# Substitutions in a nanobody against a HipA N-terminal domain protein

The target is a bacterial HipA N-terminal subdomain 1 domain-containing protein.

Target sequence: MGRIANVYYQGRLAGELEEVSNVEYTFAYSESYLIDGVPISFLLPLRQEPYTSEELLPFFDNLVSEGWLQKMQSQYQNIDEHDRFGLLVSNGKDLVGAVTVEPREAEDGTEE

Starting nanobody, numbered sequentially along the chain: QVQLVETGGGLVQAGGSLRLSCAASGNISGIYEMGWFRQAPGKQRELVAAIATNGSTAYADSVKGRFTISRDNTKGSVYLQMNSLKPEDTAVYYCAAKVLEGRSITTDYWGRGTQVTVSS

In silico complex, binder last:
Amino acid sequence: MGRIANVYYQGRLAGELEEVSNVEYTFAYSESYLIDGVPISFLLPLRQEPYTSEELLPFFDNLVSEGWLQKMQSQYQNIDEHDRFGLLVSNGKDLVGAVTVEPREAEDGTEE
Amino acid sequence: QVQLVETGGGLVQAGGSLRLSCAASGNISGIYEMGWFRQAPGKQRELVAAIATNGSTAYADSVKGRFTISRDNTKGSVYLQMNSLKPEDTAVYYCAAKVLEGRSITTDYWGRGTQVTVSS
């Protein structure tokens, strides 16, 4: 039932962000990115192990709520303001900081 | 351009404390993350602590509970309070900033570093 998004840095696939549940979020860099990529955030150093958090990870939440809002599209006003993951992916191509986020269906494709 | 200058390094006994400061100058309005990294001889540079504009922080596991990052929003300054220092904390400490410099253009800036040496 979780939502998954691909995360790109400067146009290159950097990793995968997953809402496993409403209290478990993970981000993992792709193996190919770890070879020679630049960390997408100082809060997320390059490492093989996933990052896990009970809320949307701080880097991604900052993209939703901070001074970059004037550069994001107004589309999210129809999304529950507490759905930080949904706000992120709805504006995922217009985020600042050279990061883009594109939604992906859950692996079993059960969302209707 | 952004320039970063670290101060506050030095020699301290194990169990002691130091406070590092980093002053940013230049076109600082684009800074959206700042952090402290460290590098011991023969090792890779590693994150120590970082802080985003919304106040969110991250710490290396080895320093959680002992180190505190903070920032002065009005001056573009970031600080690292280092308590309960151990010999393993000996390294050159670097200030870093991620700066938005254009649409989808981000540049990382680094200071020259300040030496921290913790003796037994």

Every structure and effect described here is a prediction, and none comes from a binding measurement.

## Ala97Val/Leu100Met

This CDR3 pair is predicted to be tolerated, scoring level with the parent, the best design so far. Met100 keeps leucine's contact with target Val96 and also reaches Gly97, while Val97 only grazes target Phe42, as alanine did. Binder Glu33 gains packing against Phe42, but the additions bring no net benefit, and the parent stays.

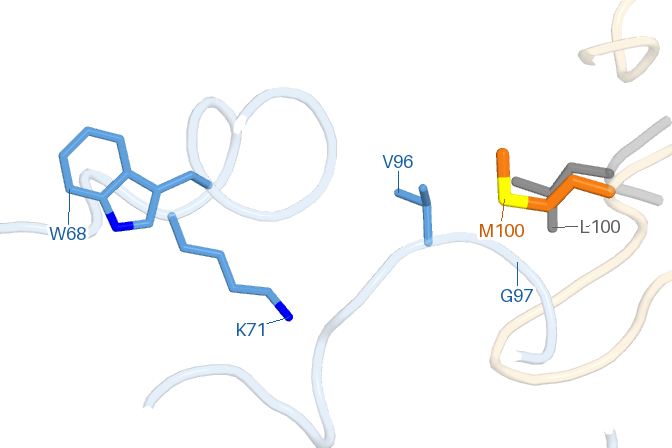
Leu100Met beside target Val96 and Gly97, with the old side chain gray, the new one orange and target residues blue. Each close-up shows one of several predicted models, with close polar atoms joined by dashes; the text follows the consensus of the predictions, so the two can differ.

## Ser56Ala

With Ser56Ala in CDR2, the modelled interaction is essentially unchanged. Serine rests against target Pro58, whereas alanine makes no lasting contact, so this touch appears dispensable. The substitution is not kept.

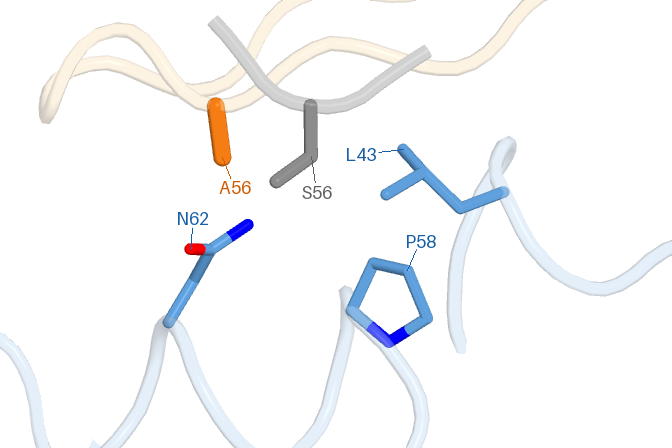
Ser56Ala near target Leu43, Pro58 and Asn62.

## Glu33Tyr/Ala50Pro

The mutant scores far below the parent and has no reliable placement on the target. In the parent, CDR1 Glu33 hydrogen-bonds to target Ser41 and the Phe42 backbone, and CDR2 Ala50 lies against Phe42 and Leu43. Tyrosine removes the carboxylate and proline restricts the backbone, so either could be responsible.

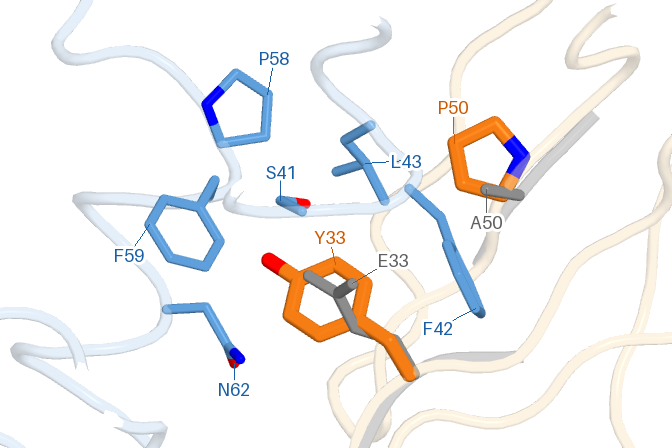
Glu33Tyr/Ala50Pro overlaid on the parent's pose, near target Ser41, Phe42 and Leu43.

## Thr53Arg/Ser104Leu

These substitutions are predicted to be neutral and are set aside. In CDR2, Thr53 skims target Asn62 and Glu66, while Arg53 skims only Glu66, forming no steady salt bridge despite the opposite charges. In CDR3, Leu104 turns serine's faint contact with target Ala98 into packing, and neighbouring Arg103 gains a hydrogen bond to the target's Lys93 backbone, all without evident reward.

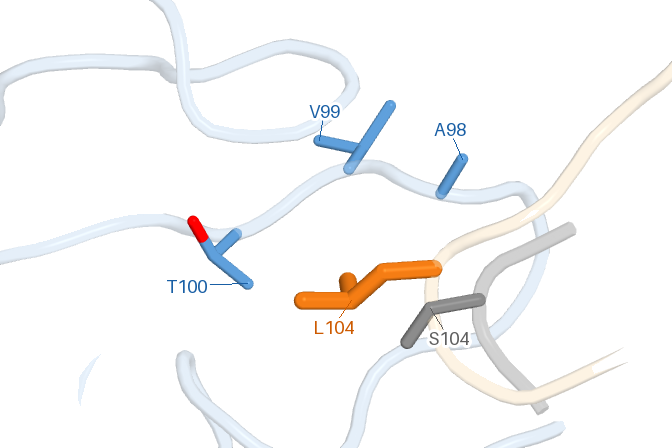
Ser104Leu beside target Ala98, Val99 and Thr100.

## Lys98Tyr/Ser104Ile

The modelled interaction gets weaker with this CDR3 pair, and the binding pose becomes uncertain. The parent's Lys98 hydrogen-bonds to the backbone of target Pro39 and lies along Ser41 and Phe42, whereas Ser104 hardly contacts the target. Replacing a flexible, charged donor with a rigid ring is the likelier cause, though it is not isolated.

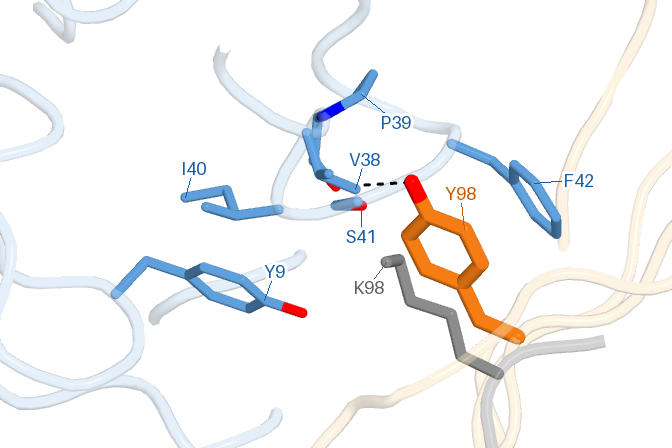
Lys98Tyr beside the target loop from Val38 to Phe42.

## Ala97Tyr/Lys98Val

This mutant is predicted to be severely damaging, and no dependable pose emerges. Valine is short and has no side-chain donor to replace lysine's bond to target Pro39. Tyr97 also adds a large ring where alanine just brushed target Phe42, so lost bonding and crowding are both plausible.

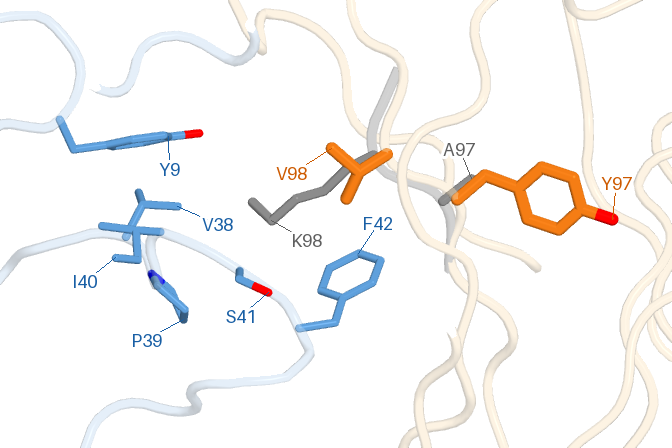
Ala97Tyr/Lys98Val overlaid on the parent's pose, near target Pro39, Ser41 and Phe42.

## Leu100Tyr/Asp108Phe

The two CDR3 aromatics score below the parent. Leu100 had packed against target Val96, and Asp108 had lain at the margin of Val38 and Phe42. Those hydrophobic neighbours might seem to suit rings, but the mutant cannot be placed with confidence, leaving the cause unresolved.

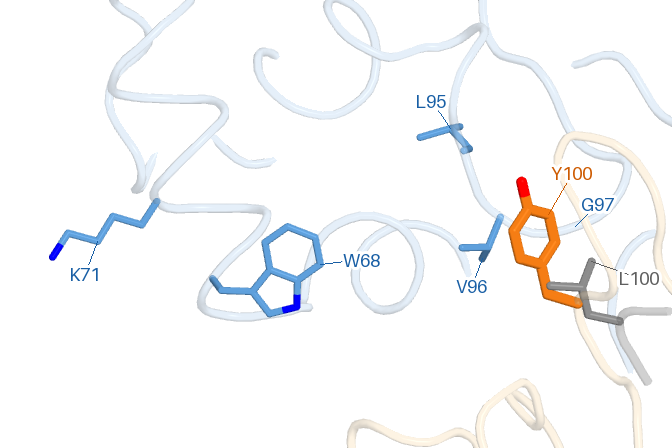
Leu100Tyr near target Trp68, Val96 and Gly97.

## Asn54Lys/Ala97Leu

Here the modelled interaction weakens and the pose is again unreliable. Lysine replaces a compact CDR2 amide that sat against target Asn62, and leucine enlarges a CDR3 position at the edge of target Phe42. Either may fit poorly, and the parent is retained.

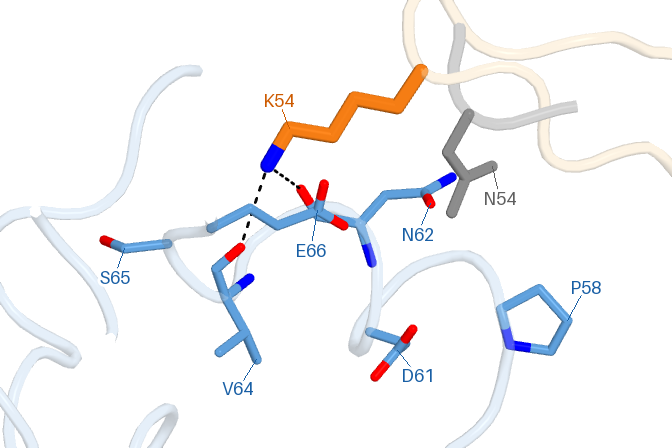
Asn54Lys near target Asp61, Asn62 and Glu66.

## Thr53Arg/Asn54Ser

The mutant scores about the same as the parent and is not adopted. Ser54 exchanges asparagine's packing against target Asn62 for a hydrogen bond to it, while Arg53 again only grazes target Glu66. A small polar residue seems adequate at binder position 54.

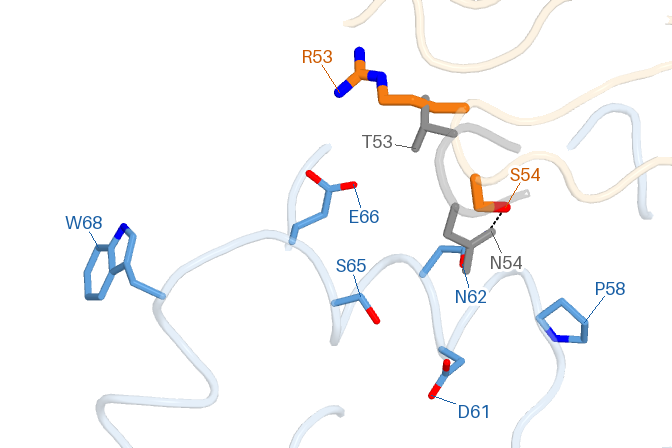
Thr53Arg/Asn54Ser near target Asn62, Ser65 and Glu66.

## Glu33Tyr

On its own, Glu33Tyr is predicted to be highly damaging, with no trustworthy pose. It is therefore enough to account for the earlier loss with Ala50Pro, whose own effect remains unknown. Glutamate's carboxylate can accept hydrogen bonds from both target Ser41 and the Phe42 backbone, an arrangement a bulky phenol probably cannot reproduce.

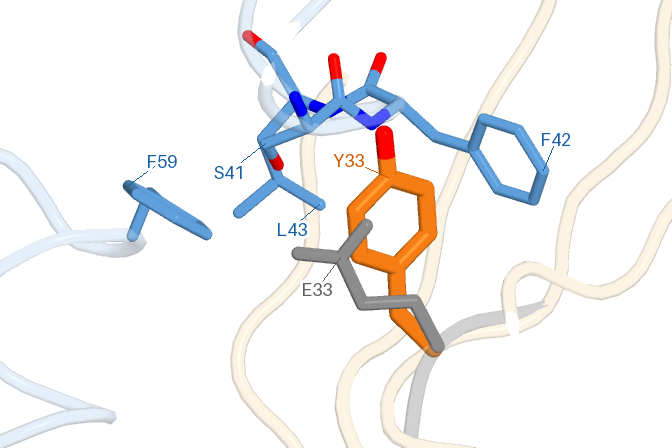
Glu33Tyr overlaid on the parent's pose, beside target Ser41, Phe42 and Leu43.

## Lys98Arg/Thr106Asp

The modelled interaction gets stronger, and this CDR3 mutant becomes the parent. Arg98 keeps lysine's bond to the target Pro39 backbone and its packing on Phe42, gives up contact with Ser41, and adds bonds to Tyr9 and the Ile40 backbone. Its guanidinium group can donate in several directions at once.

Thr106 bonded to the target Gly97 backbone; Asp106 instead bonds to Tyr9 and the Ala98 backbone and packs against Gly97 and Ala98. Binder Glu33 also gains packing on Phe42. The richer network around target Tyr9 probably explains the gain, which belongs to the pair.

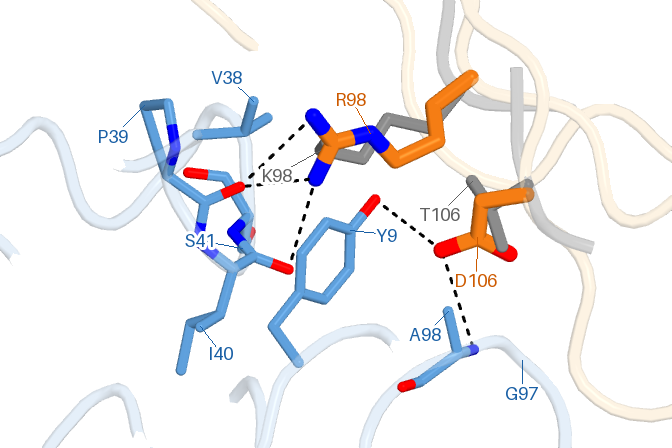
Lys98Arg/Thr106Asp among target Tyr9, Pro39, Ile40, Gly97 and Ala98.

## Glu33Met/Gly35Val

This CDR1 pair scores far below the new parent and yields no convincing pose. Methionine has roughly glutamate's length but is a poor substitute for its hydrogen bonds to target Ser41 and Phe42. That fits a need for the carboxylate, although Val35 could also crowd Phe42, which glycine barely reached.

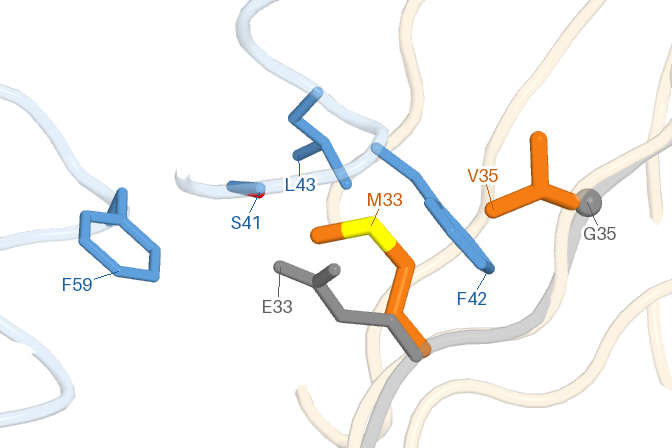
Glu33Met/Gly35Val overlaid on the parent's pose, near target Ser41, Phe42 and Leu43.

## Tyr32Leu

Tyr32Leu in CDR1 is predicted to be advantageous and is carried forward. Tyrosine had no persistent target contact, and leucine only brushes target Val96 and Gly97. So light a contact does not fully explain the gain; the smaller side chain may let the loop settle more easily.

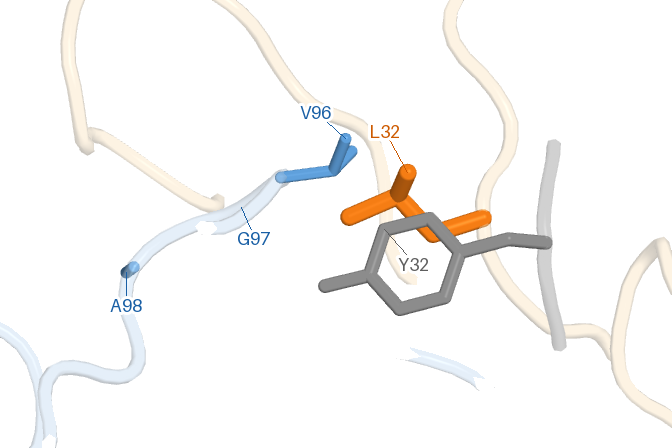
Tyr32Leu near target Val96, Gly97 and Ala98.

## Ala52Leu/Leu100Ala

The mutant scores above the parent and replaces it. In CDR2, Ala52 hardly reached target Leu43, whereas Leu52 packs against both Leu43 and Asn62, apparently filling spare room. In CDR3, Ala100 largely gives up leucine's contact with target Gly97, while binder Leu32 now packs against Val96 and Gly97. Shrinking position 100 may make way for Leu32, but the two substitutions' contributions are not separated.

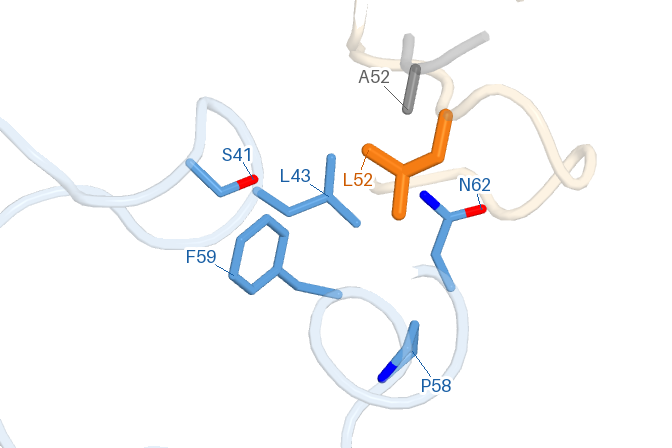
Ala52Leu among target Leu43, Phe59 and Asn62.

## Asn54Gln/Ile105Phe

This pair is predicted to be tolerated, with no gain, so the parent stands. Asn54 by now hydrogen-bonds to target Asn62 through both backbone and side chain; the longer Gln54 keeps only packing, and binder Thr53 loses its bonds to Asn62 and Glu66. In CDR3, Phe105 stays as peripheral to target Gln10 and Ala98 as isoleucine was. The unchanged outcome suggests these CDR2 bonds are not essential.

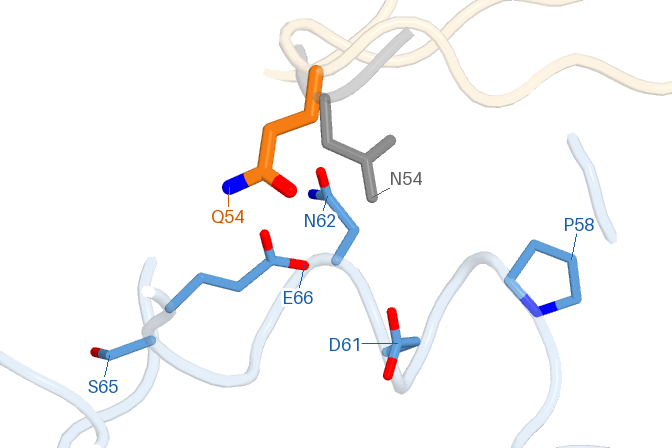
Asn54Gln near target Asp61, Asn62 and Glu66.

## Leu52Phe/Ala100Asn

With these substitutions the modelled interaction gets weaker. Phe52 adds target Pro58 and Phe59 to leucine's contacts, and Asn100 packs against target Gly97, which alanine only grazed. However, binder Ala50 shifts from target Phe42 to Leu43, and two hydrogen bonds disappear: binder Thr53 to target Asn62, and binder Arg98 to target Tyr9. The extra bulk seems to disturb existing contacts.

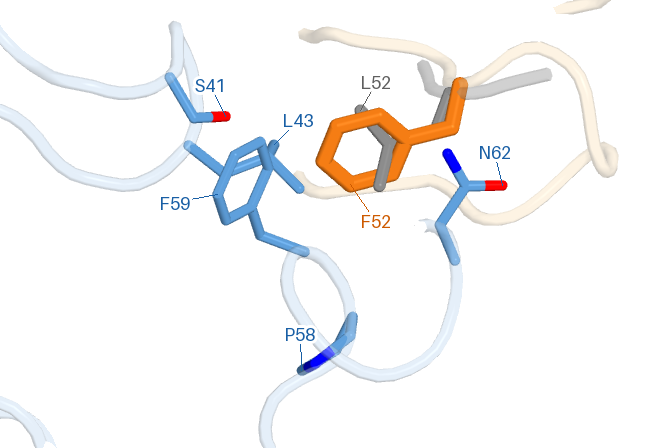
Leu52Phe, from the double mutant, near target Leu43, Pro58, Phe59 and Asn62.

## Leu52Phe

Leu52Phe alone also scores below the parent. The ring keeps target Leu43 and Asn62 and reaches Phe59, but binder Ala50 and Asp108 both lose their packing on target Phe42. The Ala50 loss recurs in both Phe52 mutants, suggesting that the ring nudges the nanobody off Phe42. Leu52 stays.

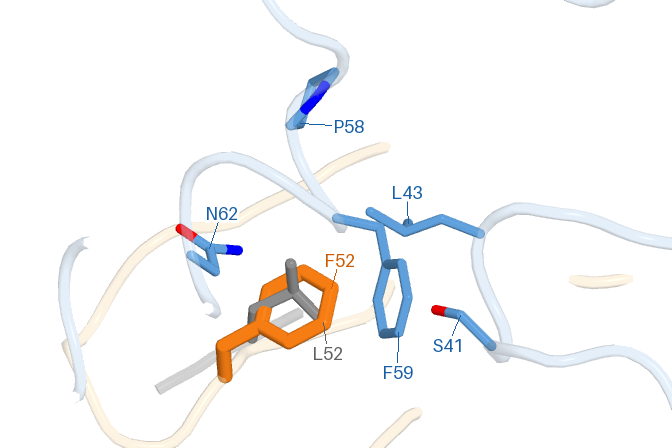
Leu52Phe among target Leu43, Phe59 and Asn62.

## Asp106Phe

This CDR3 substitution is predicted to be damaging. Phenylalanine retains packing on target Tyr9, Gly97 and Ala98 and adds Val99, but the hydrogen bonds to Tyr9, Gln10 and the Ala98 backbone vanish. Binder Arg98 loses its Tyr9 bond too, and binder Leu32 trades target Gly97 for Glu66. New packing by binder Leu52 and Ser56 on target Pro58 does not compensate, which suggests the polar network matters more than added surface.

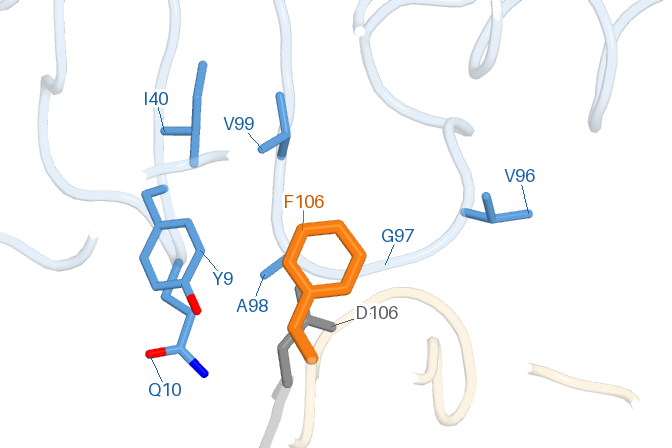
Asp106Phe beside target Tyr9, Gln10, Gly97, Ala98 and Val99.

## Ile105Pro

Proline at CDR3 position 105 weakens the modelled interaction. It packs against target Gln10, which isoleucine only skimmed, but binder Asp106 loses packing on target Tyr9 and binder Thr53 loses its bond to target Glu66. Since phenylalanine was tolerated here in a double mutant, proline's backbone constraint is a likelier cause than the loss of isoleucine.

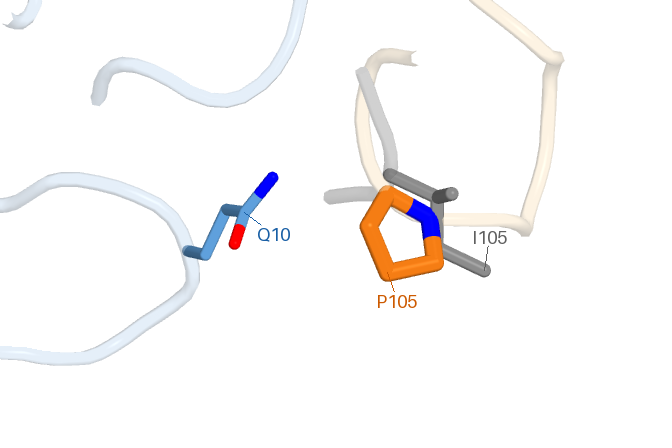
Ile105Pro beside target Gln10.

## The final design and what the target favors

The best design carries Tyr32Leu/Ala52Leu/Lys98Arg/Leu100Ala/Thr106Asp. It scores far above the starting nanobody, and its interface is predicted with confidence.

Final sequence: QVQLVETGGGLVQAGGSLRLSCAASGNISGILEMGWFRQAPGKQRELVAAILTNGSTAYADSVKGRFTISRDNTKGSVYLQMNSLKPEDTAVYYCAARVAEGRSIDTDYWGRGTQVTVSS

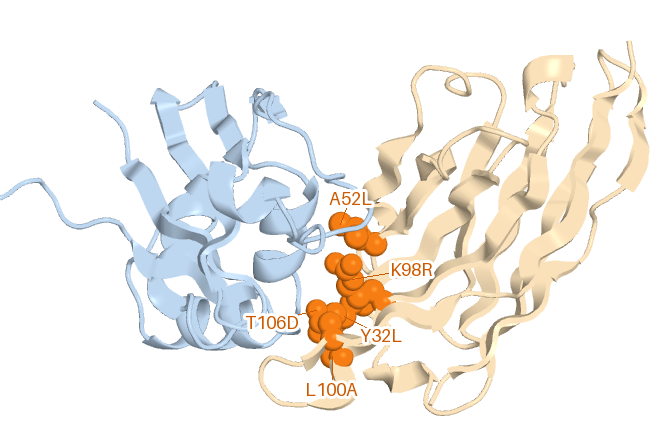
The whole final complex, with the target pale blue, the binder pale orange and side chains that differ from the start as orange spheres.

The predictions favor a binder that surrounds target Phe42, here with Glu33, Phe37, Leu47, Ala50, Ala96, Arg98 and Asp108, and that satisfies the nearby polar groups. This means a carboxylate at binder position 33 for target Ser41 and the Phe42 backbone, and a long, charged donor at 98 for the Pro39 and Ile40 backbone. Arg98 paired with Asp106 also engages target Tyr9.

Medium-sized aliphatic side chains are favored on the flanks: binder Leu52 against target Leu43 and Asn62, and binder Leu32 against target Val96 and Gly97, accompanied by a small residue at 100. Binder positions 53, 54, 56 and 104 appear more forgiving.

The predictions argue against replacing Glu33, against aromatic rings at 52 or 106, and against proline at 105. Tyrosine or valine at 98 and large residues at 97 are also suspect, though seen only in pairs. On this target, extra packing tends not to pay when it displaces the contacts around Phe42 and Tyr9.